The target is a HEPN domain-containing protein from Chloroflexota, possibly one domain of a longer chain.

Target sequence: MYLDHVRQSLESAASNIENDFYATSINRSYYAIFYAASVLLLTKDISRSKHGGVIAAFRQHFVKPGLIETEYSDIYGDVMEARVDSDYDMTFDADPTTAAERLVDARRFVERVIQYLQESEWL

Starting minibinder: MSEEEKERLRKKYGHDFRLFGFILDYFAERKDEESKKLYEEVEELREEAAEALKKVVDDEEARRKFDEITRKLLKIIAKHV

Co-folded model of the target and the binder:
Amino acid sequence: MYLDHVRQSLESAASNIENDFYATSINRSYYAIFYAASVLLLTKDISRSKHGGVIAAFRQHFVKPGLIETEYSDIYGDVMEARVDSDYDMTFDADPTTAAERLVDARRFVERVIQYLQESEWL
Amino acid sequence: MSEEEKERLRKKYGHDFRLFGFILDYFAERKDEESKKLYEEVEELREEAAEALKKVVDDEEARRKFDEITRKLLKIIAKHV
Repeated sequence: MYLDHVRQSLESAASNIENDFYATSINRSYYAIFYAASVLLLTKDISRSKHGGVIAAFRQHFVKPGLIETEYSDIYGDVMEARVDSDYDMTFDADPTTAAERLVDARRFVERVIQYLQESEWL
Repeated sequence: MSEEEKERLRKKYGHDFRLFGFILDYFAERKDEESKKLYEEVEELREEAAEALKKVVDDEEARRKFDEITRKLLKIIAKHV
């Protein structure tokens, strides 16, 4: 169930901030967005297995036609880049402020997806 | 202290201070009573952080106080965001 994974990812992101695991928190925030975007794609019978495929399909099918505002395309990109930096850039030092900002970003993205699903009567 | 170190402190604390406004915006856009109470709590923390911020370059105790206030904000975020 993708929506349960969204909730669990947000809870994990918050818990990891509390325990000083800021890079892990950013990773969890990213997965909340990834799962939420995957739910949107399923409303159009679209499924993607790769991270780049999900964000690309989200942008093509929801942002470009104006169903979801460009702000959320920017949020997705920003959190995805923060996750890449925390995983691969050995000089990147995840800080609590950045982790908290990415959690708020992820919460806003998830809430927009839920709003869309409610307005479209999928929920 | 060097001008380079003073600039480092300004950047660090300026960066951390922006979080208070960011979180205030998050709670302000919500309609429930809990978020309204949290907005007021965070605004009090922001005011305390703003006072400490005036002295962070020159006063180590102001830096410790600012960091303590920021930790309180992180706990609110972890619990309520």

All structures and binding changes here are computed predictions, not laboratory measurements.

The binder rests its first and third helices against a mostly helical site. Its Leu19, Phe22, Tyr26, Leu74, Ile77 and Val81 cover a strip of the target that includes Pro96, Ala100 and Val104. At one end, binder His15 and Asp16 lie by target Asp95 and Thr97. At the other, binder Glu29 and Arg30 form salt bridges with target Arg108 and Glu111, respectively.

The first candidate is Arg30His, at the loop residue paired with target Glu111. On a quick pass, it is predicted to help binding greatly. His30 hydrogen-bonds to Glu111, as binder Tyr26 now does, and binder Ala78 gains contact with target Ala14 and Glu18. The shorter side chain may let the binder settle closer. This becomes the best design so far.

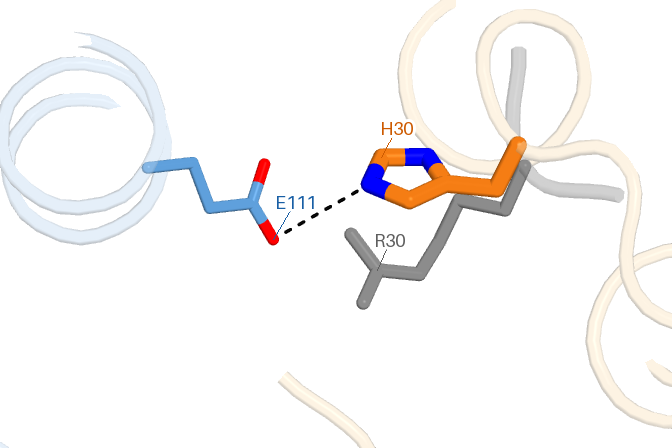
Arg30His beside target Glu111, with the old side chain gray, the new one orange and target residues blue. Throughout, dashed lines are the polar contacts of just the one model drawn; the text counts only contacts that most of the models share.

Ala78Tyr + Val81Phe changes the alanine against target Ala14 and Glu18 and the terminal valine against target Val104 and Arg107. When the pair is introduced, the modelled complex is about as tight as before. Tyr78 reaches target Phe21, Tyr22, Ala100 and Leu103 and hydrogen-bonds to Ser25, while Phe81 adds Leu103. The new contacts may merely offset those given up, and neither mutation is kept.

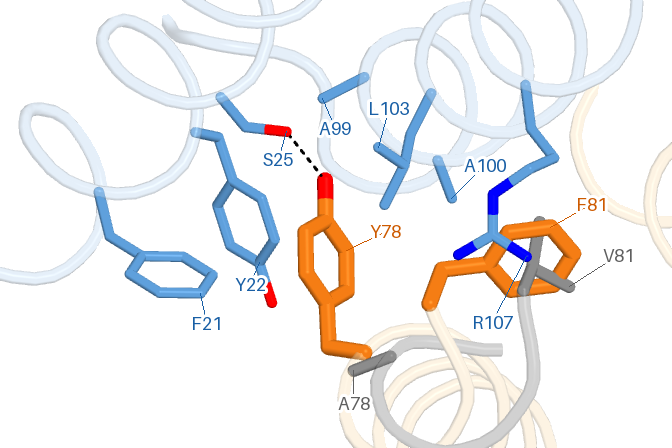
Ala78Tyr + Val81Phe with target Phe21, Tyr22, Ser25, Ala99, Ala100, Leu103 and Arg107.

In His15Lys + Ile77Val, the histidine hydrogen-bonds to target Asp95 and touches Thr97, and the isoleucine rests on target Ala100. Predicted binding strength is far higher than for the best design so far. Lys15 makes a salt bridge with Asp95 and a hydrogen bond to Thr98, while Val77 stays on Ala100. A positive charge plausibly suits this acidic spot, though the two effects cannot be separated. Both are carried forward, along with His30.

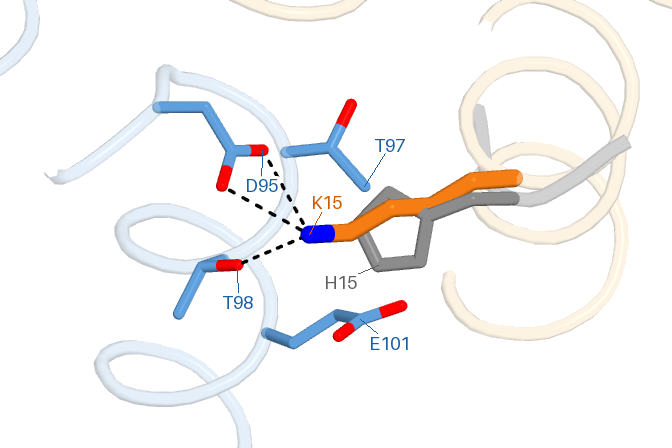
His15Lys with target Asp95, Thr97, Thr98 and Glu101.

Phe22Lys + Val81Ser replaces a ring lying on target Glu101 and Val104 and a valine touching Val104 and Arg107. A quick prediction suggests this hurts binding. Lys22 forms salt bridges with target Glu101 and Asp105 but nears the positive Arg102, and Ser81 hydrogen-bonds to Arg107. Both leave Val104, and the polar bonds probably fail to repay that loss. The pair is dropped.

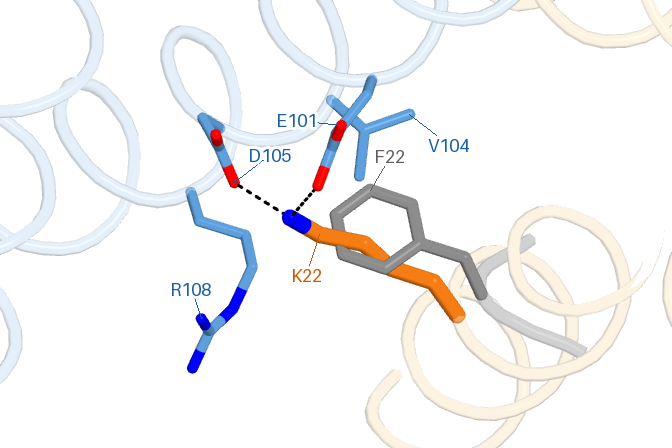
Phe22Lys with target Glu101, Val104, Asp105 and Arg108.

Lys15Glu + Ile23Asn alters the partner of target Asp95 and an isoleucine that only grazes target Val104. With these in place, the predicted complex is far weaker. No reliable binding arrangement emerges, so the new contacts are unknown. Repulsion between Glu15 and Asp95 is a reasonable guess, and the candidate is discarded.

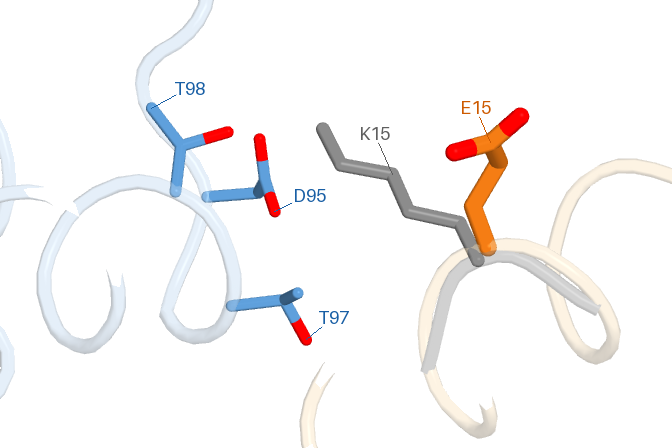
Lys15Glu, overlaid on the earlier design's pose, with target Asp95, Thr97 and Thr98.

Asp16Asn + Val77Glu changes an aspartate that hydrogen-bonds to target Thr97, close to the like-charged Asp95, and the valine on target Ala100. Computed binding strength falls far below that of the best design so far. The binder's position is uncertain, though burying a glutamate against Ala100 would probably be costly. Neither mutation stays.

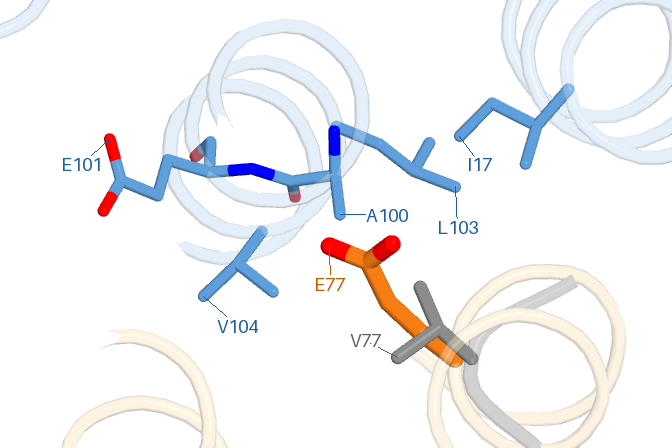
Val77Glu, placed on the earlier design's pose, with target Ile17, Ala100, Glu101, Leu103 and Val104.

Leu19Arg + Phe22Arg swaps the leucine on target Thr97 and Ala100 and the ring on target Glu101 and Val104. At first look, the pair is predicted to hurt binding badly. Both arginines form salt bridges with Glu101, and Arg19 also bonds to target Asp95, Thr97 and Thr98. However, binder Lys15 loses its contacts, and neither arginine covers Ala100 or Val104. They seem to displace a useful partner while sacrificing nonpolar packing, and are not kept.

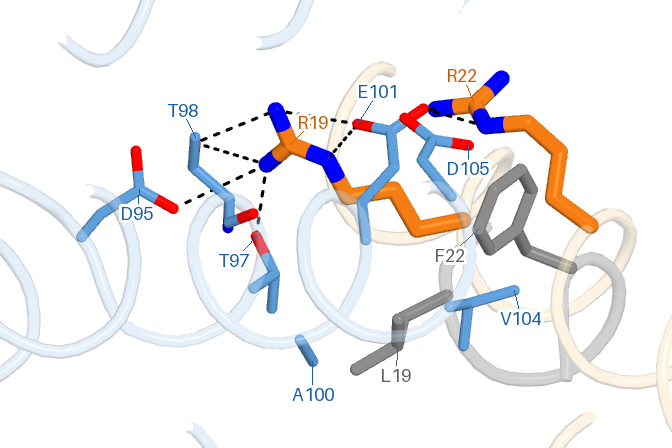
Leu19Arg + Phe22Arg with target Asp95, Thr97, Thr98, Ala100, Glu101, Val104 and Asp105.

Val81Ala shortens the residue that touches target Val104 and Arg107 and hydrogen-bonds to Arg107 through its backbone. Once it is introduced, the modelled complex is much weaker. Ala81 touches only Arg107, and the backbone bond passes to binder Val77. A methyl group is probably too short to reach Val104, so the valine stays.

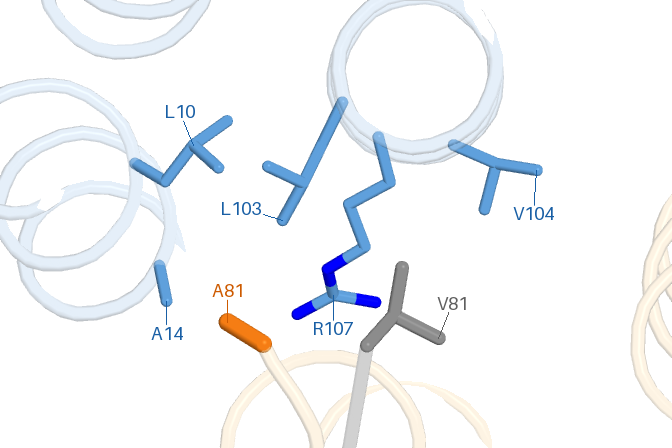
Val81Ala with target Leu10, Ala14, Leu103, Val104 and Arg107.

Asp16Asn + Phe22Met changes the hydrogen-bond partner of target Thr97 and the ring over target Glu101 and Val104. Binding strength is predicted to be far lower than for the best design so far. Both new residues keep those partners, but binder Leu74 loses target Ile17 and binder Ala78 loses target Ala14. A subtle shift of the third helix may contribute, though the contacts explain little. The candidate is set aside.

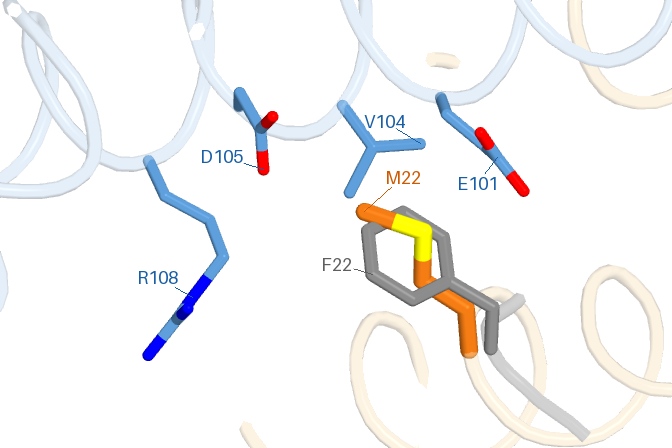
Phe22Met with target Glu101, Val104, Asp105 and Arg108.

Leu19Ile + Val81Ile alters the leucine against target Thr97 and Ala100 and the valine against target Val104 and Arg107. On a quick pass, the expected effect is a large loss of binding. Ile81 preserves the valine's contacts, whereas Ile19 trades Ala100 for Glu101. Branching near the backbone may fit position 19 poorly, but neither mutation is tested alone. Both are dropped.

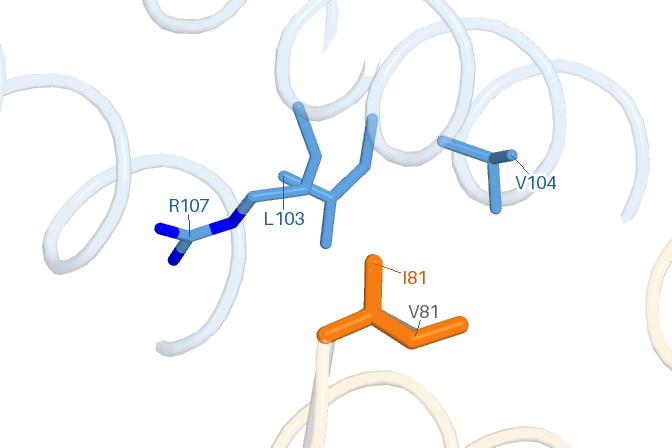
Val81Ile with target Leu103, Val104 and Arg107.

In His30Met + Leu74Lys, the histidine hydrogen-bonds to target Glu111 and the leucine sits on target Ile17 and Pro96. With the pair introduced, the computed complex is far weaker. It has no dependable geometry to inspect. Methionine cannot replace the hydrogen bond, and lysine brings charge to a nonpolar patch, so either could be responsible. Neither is retained.

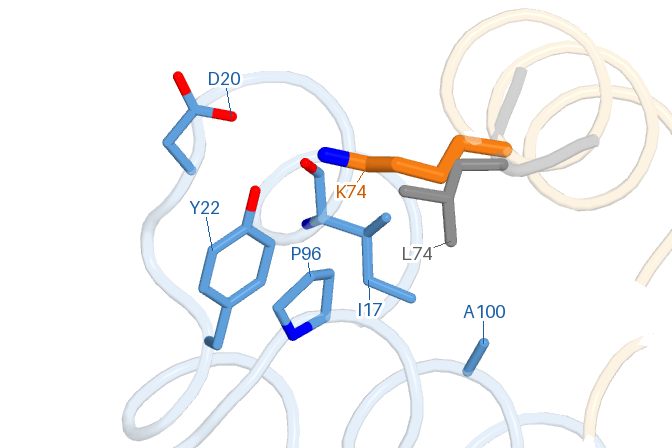
Leu74Lys, superimposed on the earlier design's pose, with target Ile17, Asp20, Tyr22, Pro96 and Ala100.

Ala78Phe enlarges the residue facing target Ala14 and Glu18. Its predicted binding strength is far below that of the best design so far. The ring points instead toward target Phe21, Tyr22, Ala99, Ala100 and Leu103, and binder Leu74 loses target Ile17. Tyrosine was tolerated in a similar spot, perhaps thanks to its bond with target Ser25 or its different binder background, so size alone is an incomplete explanation. Phe78 is not adopted.

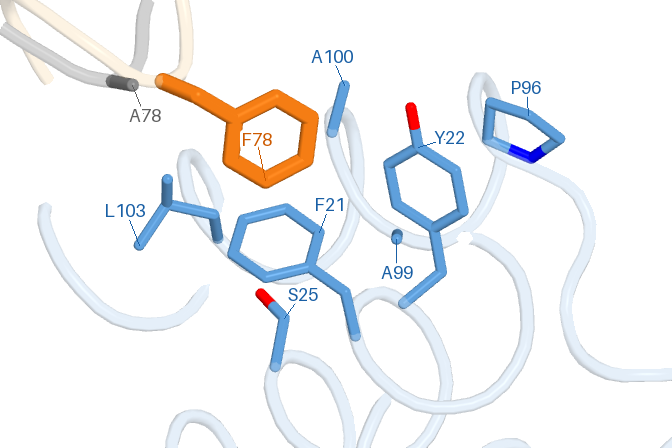
Ala78Phe with target Phe21, Tyr22, Ser25, Pro96, Ala99, Ala100 and Leu103.

Leu19Gln + Val77Gln replaces two residues touching target Ala100, with the leucine also meeting Thr97. A first prediction suggests this hurts binding severely. The binder cannot be placed with confidence. Two polar amides probably make poor neighbors for an alanine methyl group, and the pair is discarded.

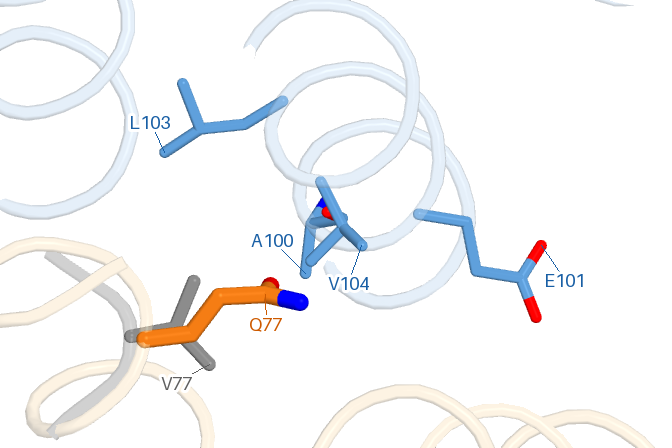
Val77Gln, laid over the earlier design's pose, with target Ala100, Glu101, Leu103 and Val104.

Phe22Leu + Tyr26Phe changes the ring on target Glu101 and Val104 and a tyrosine that lies along target Val104, Arg107 and Arg108 while hydrogen-bonding to Glu111. When both are introduced, the predicted complex is much weaker. The packing partners survive, but Phe26 has no hydroxyl for Glu111. That missing bond, the smaller surface of Leu22, or both may account for the drop. The original rings stay.

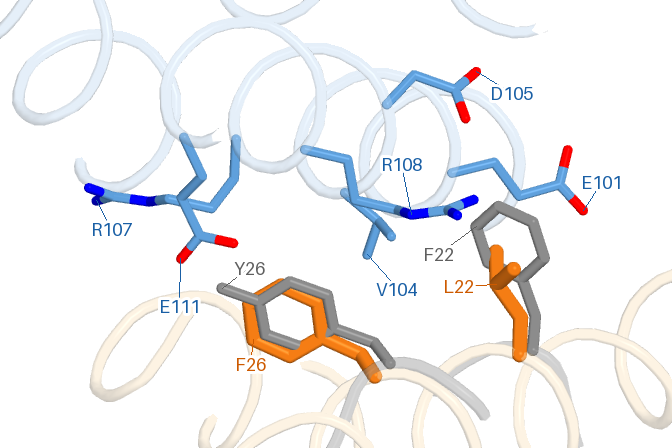
Phe22Leu + Tyr26Phe with target Glu101, Val104, Asp105, Arg107, Arg108 and Glu111.

Asp16Glu + Leu74Met lengthens the residue bonded to target Thr97 and swaps the leucine on target Ile17 and Pro96. Modelled binding strength is far lower than for the best design so far. Glu16 only brushes Thr97, Met74 exchanges Ile17 for Ala100, and binder Ala78 loses target Ala14. Both positions may depend on precise side-chain shape, and neither change is kept.

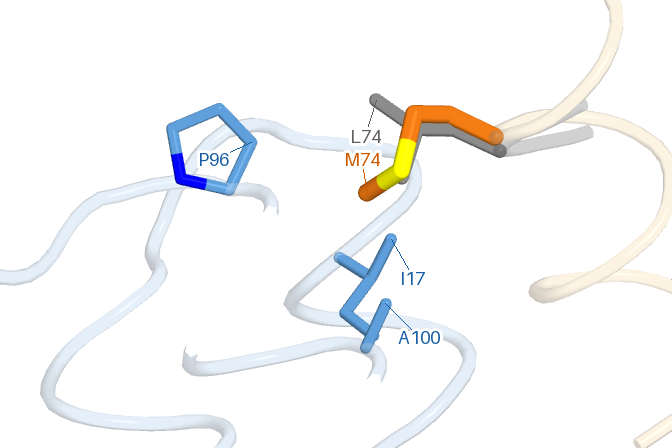
Leu74Met with target Ile17, Pro96 and Ala100.

Leu74Ala + Val81Asp trims the leucine against target Ile17 and Pro96 and puts a charge on the residue against target Val104 and Arg107. On a quick pass, this is predicted to hurt binding. Asp81 forms a salt bridge with Arg107 but leaves Val104, Ala74 keeps only Pro96, and binder Lys15 loses its partners. The new bridge probably compensates only in part, and the pair is dropped.

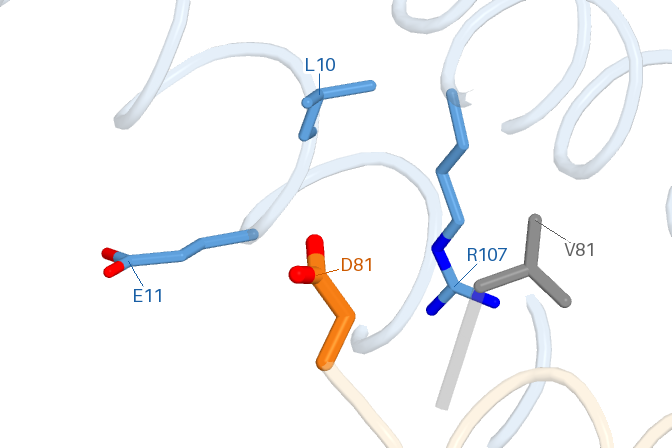
Val81Asp, with the old binder laid onto the new pose, beside target Leu10, Glu11 and Arg107.

Lys15Gln + His30Phe replaces the partners of target Asp95 and Glu111. With these mutations, the computed complex is far weaker. No trustworthy placement of the binder is found. Removing a salt bridge at one end and a hydrogen bond at the other may leave it poorly anchored, so Lys15 and His30 remain.

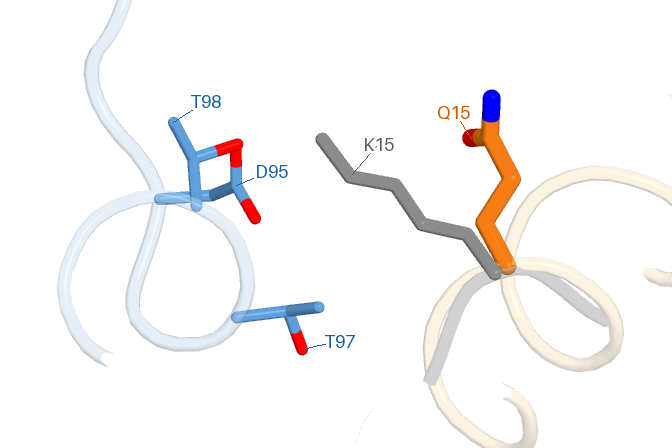
Lys15Gln, overlaid on the earlier design's pose, with target Asp95, Thr97 and Thr98.

Thr70His + Ala78Val changes a threonine with no consistent target contact and the alanine on target Ala14 and Glu18. Predicted binding strength is higher than for the best design so far. His70 hydrogen-bonds to target Thr97, and Val78 keeps the alanine's partners while adding target Ile17, which binder Leu74 gives up. The added bond, a fuller fit at position 78, or both may help. Both are carried forward.

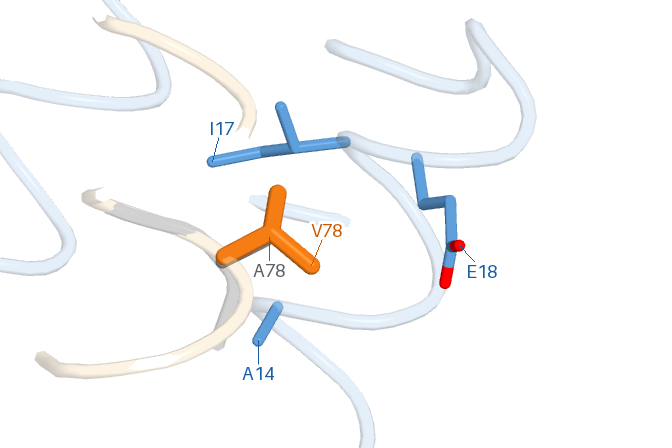
Ala78Val with target Ala14, Ile17 and Glu18.

The best design overall is therefore His15Lys + Arg30His + Thr70His + Ile77Val + Ala78Val. It has a confidently modelled interface and is predicted to bind far better than the starting design.

Final sequence: MSEEEKERLRKKYGKDFRLFGFILDYFAEHKDEESKKLYEEVEELREEAAEALKKVVDDEEARRKFDEIHRKLLKIVVKHV

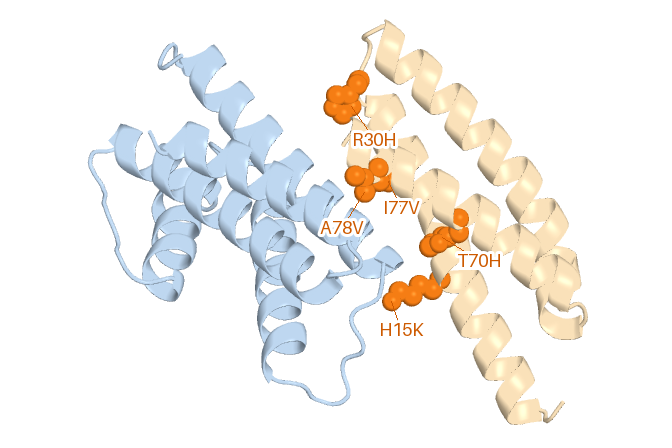
The final complex, with the target pale blue, the binder pale orange and side chains that differ from the start as orange spheres.

For this target, the predictions favor a nonpolar center with polar anchors at both ends. In the center, binder Leu19 and Val77 cover target Ala100, Leu74 rests on Pro96, and Phe22, Tyr26 and Val81 surround Val104. A modest nonpolar residue such as valine at binder position 78 suits target Ala14, Ile17 and Glu18.

At one end, the predictions favor a positive Lys15 for target Asp95, with Asp16 and His70 hydrogen-bonding to target Thr97. At the other, they favor His30 and the hydroxyl of Tyr26 for target Glu111, alongside the untested salt bridge from binder Glu29 to target Arg108.

They argue against charged or polar residues in the center, even where salt bridges result, and against stripping away the anchors, shrinking Val81 or placing phenylalanine at position 78. Even conservative swaps at binder positions 16, 19, 22, 26 and 74 warrant caution, although those preferences come from paired mutations and are less certain individually.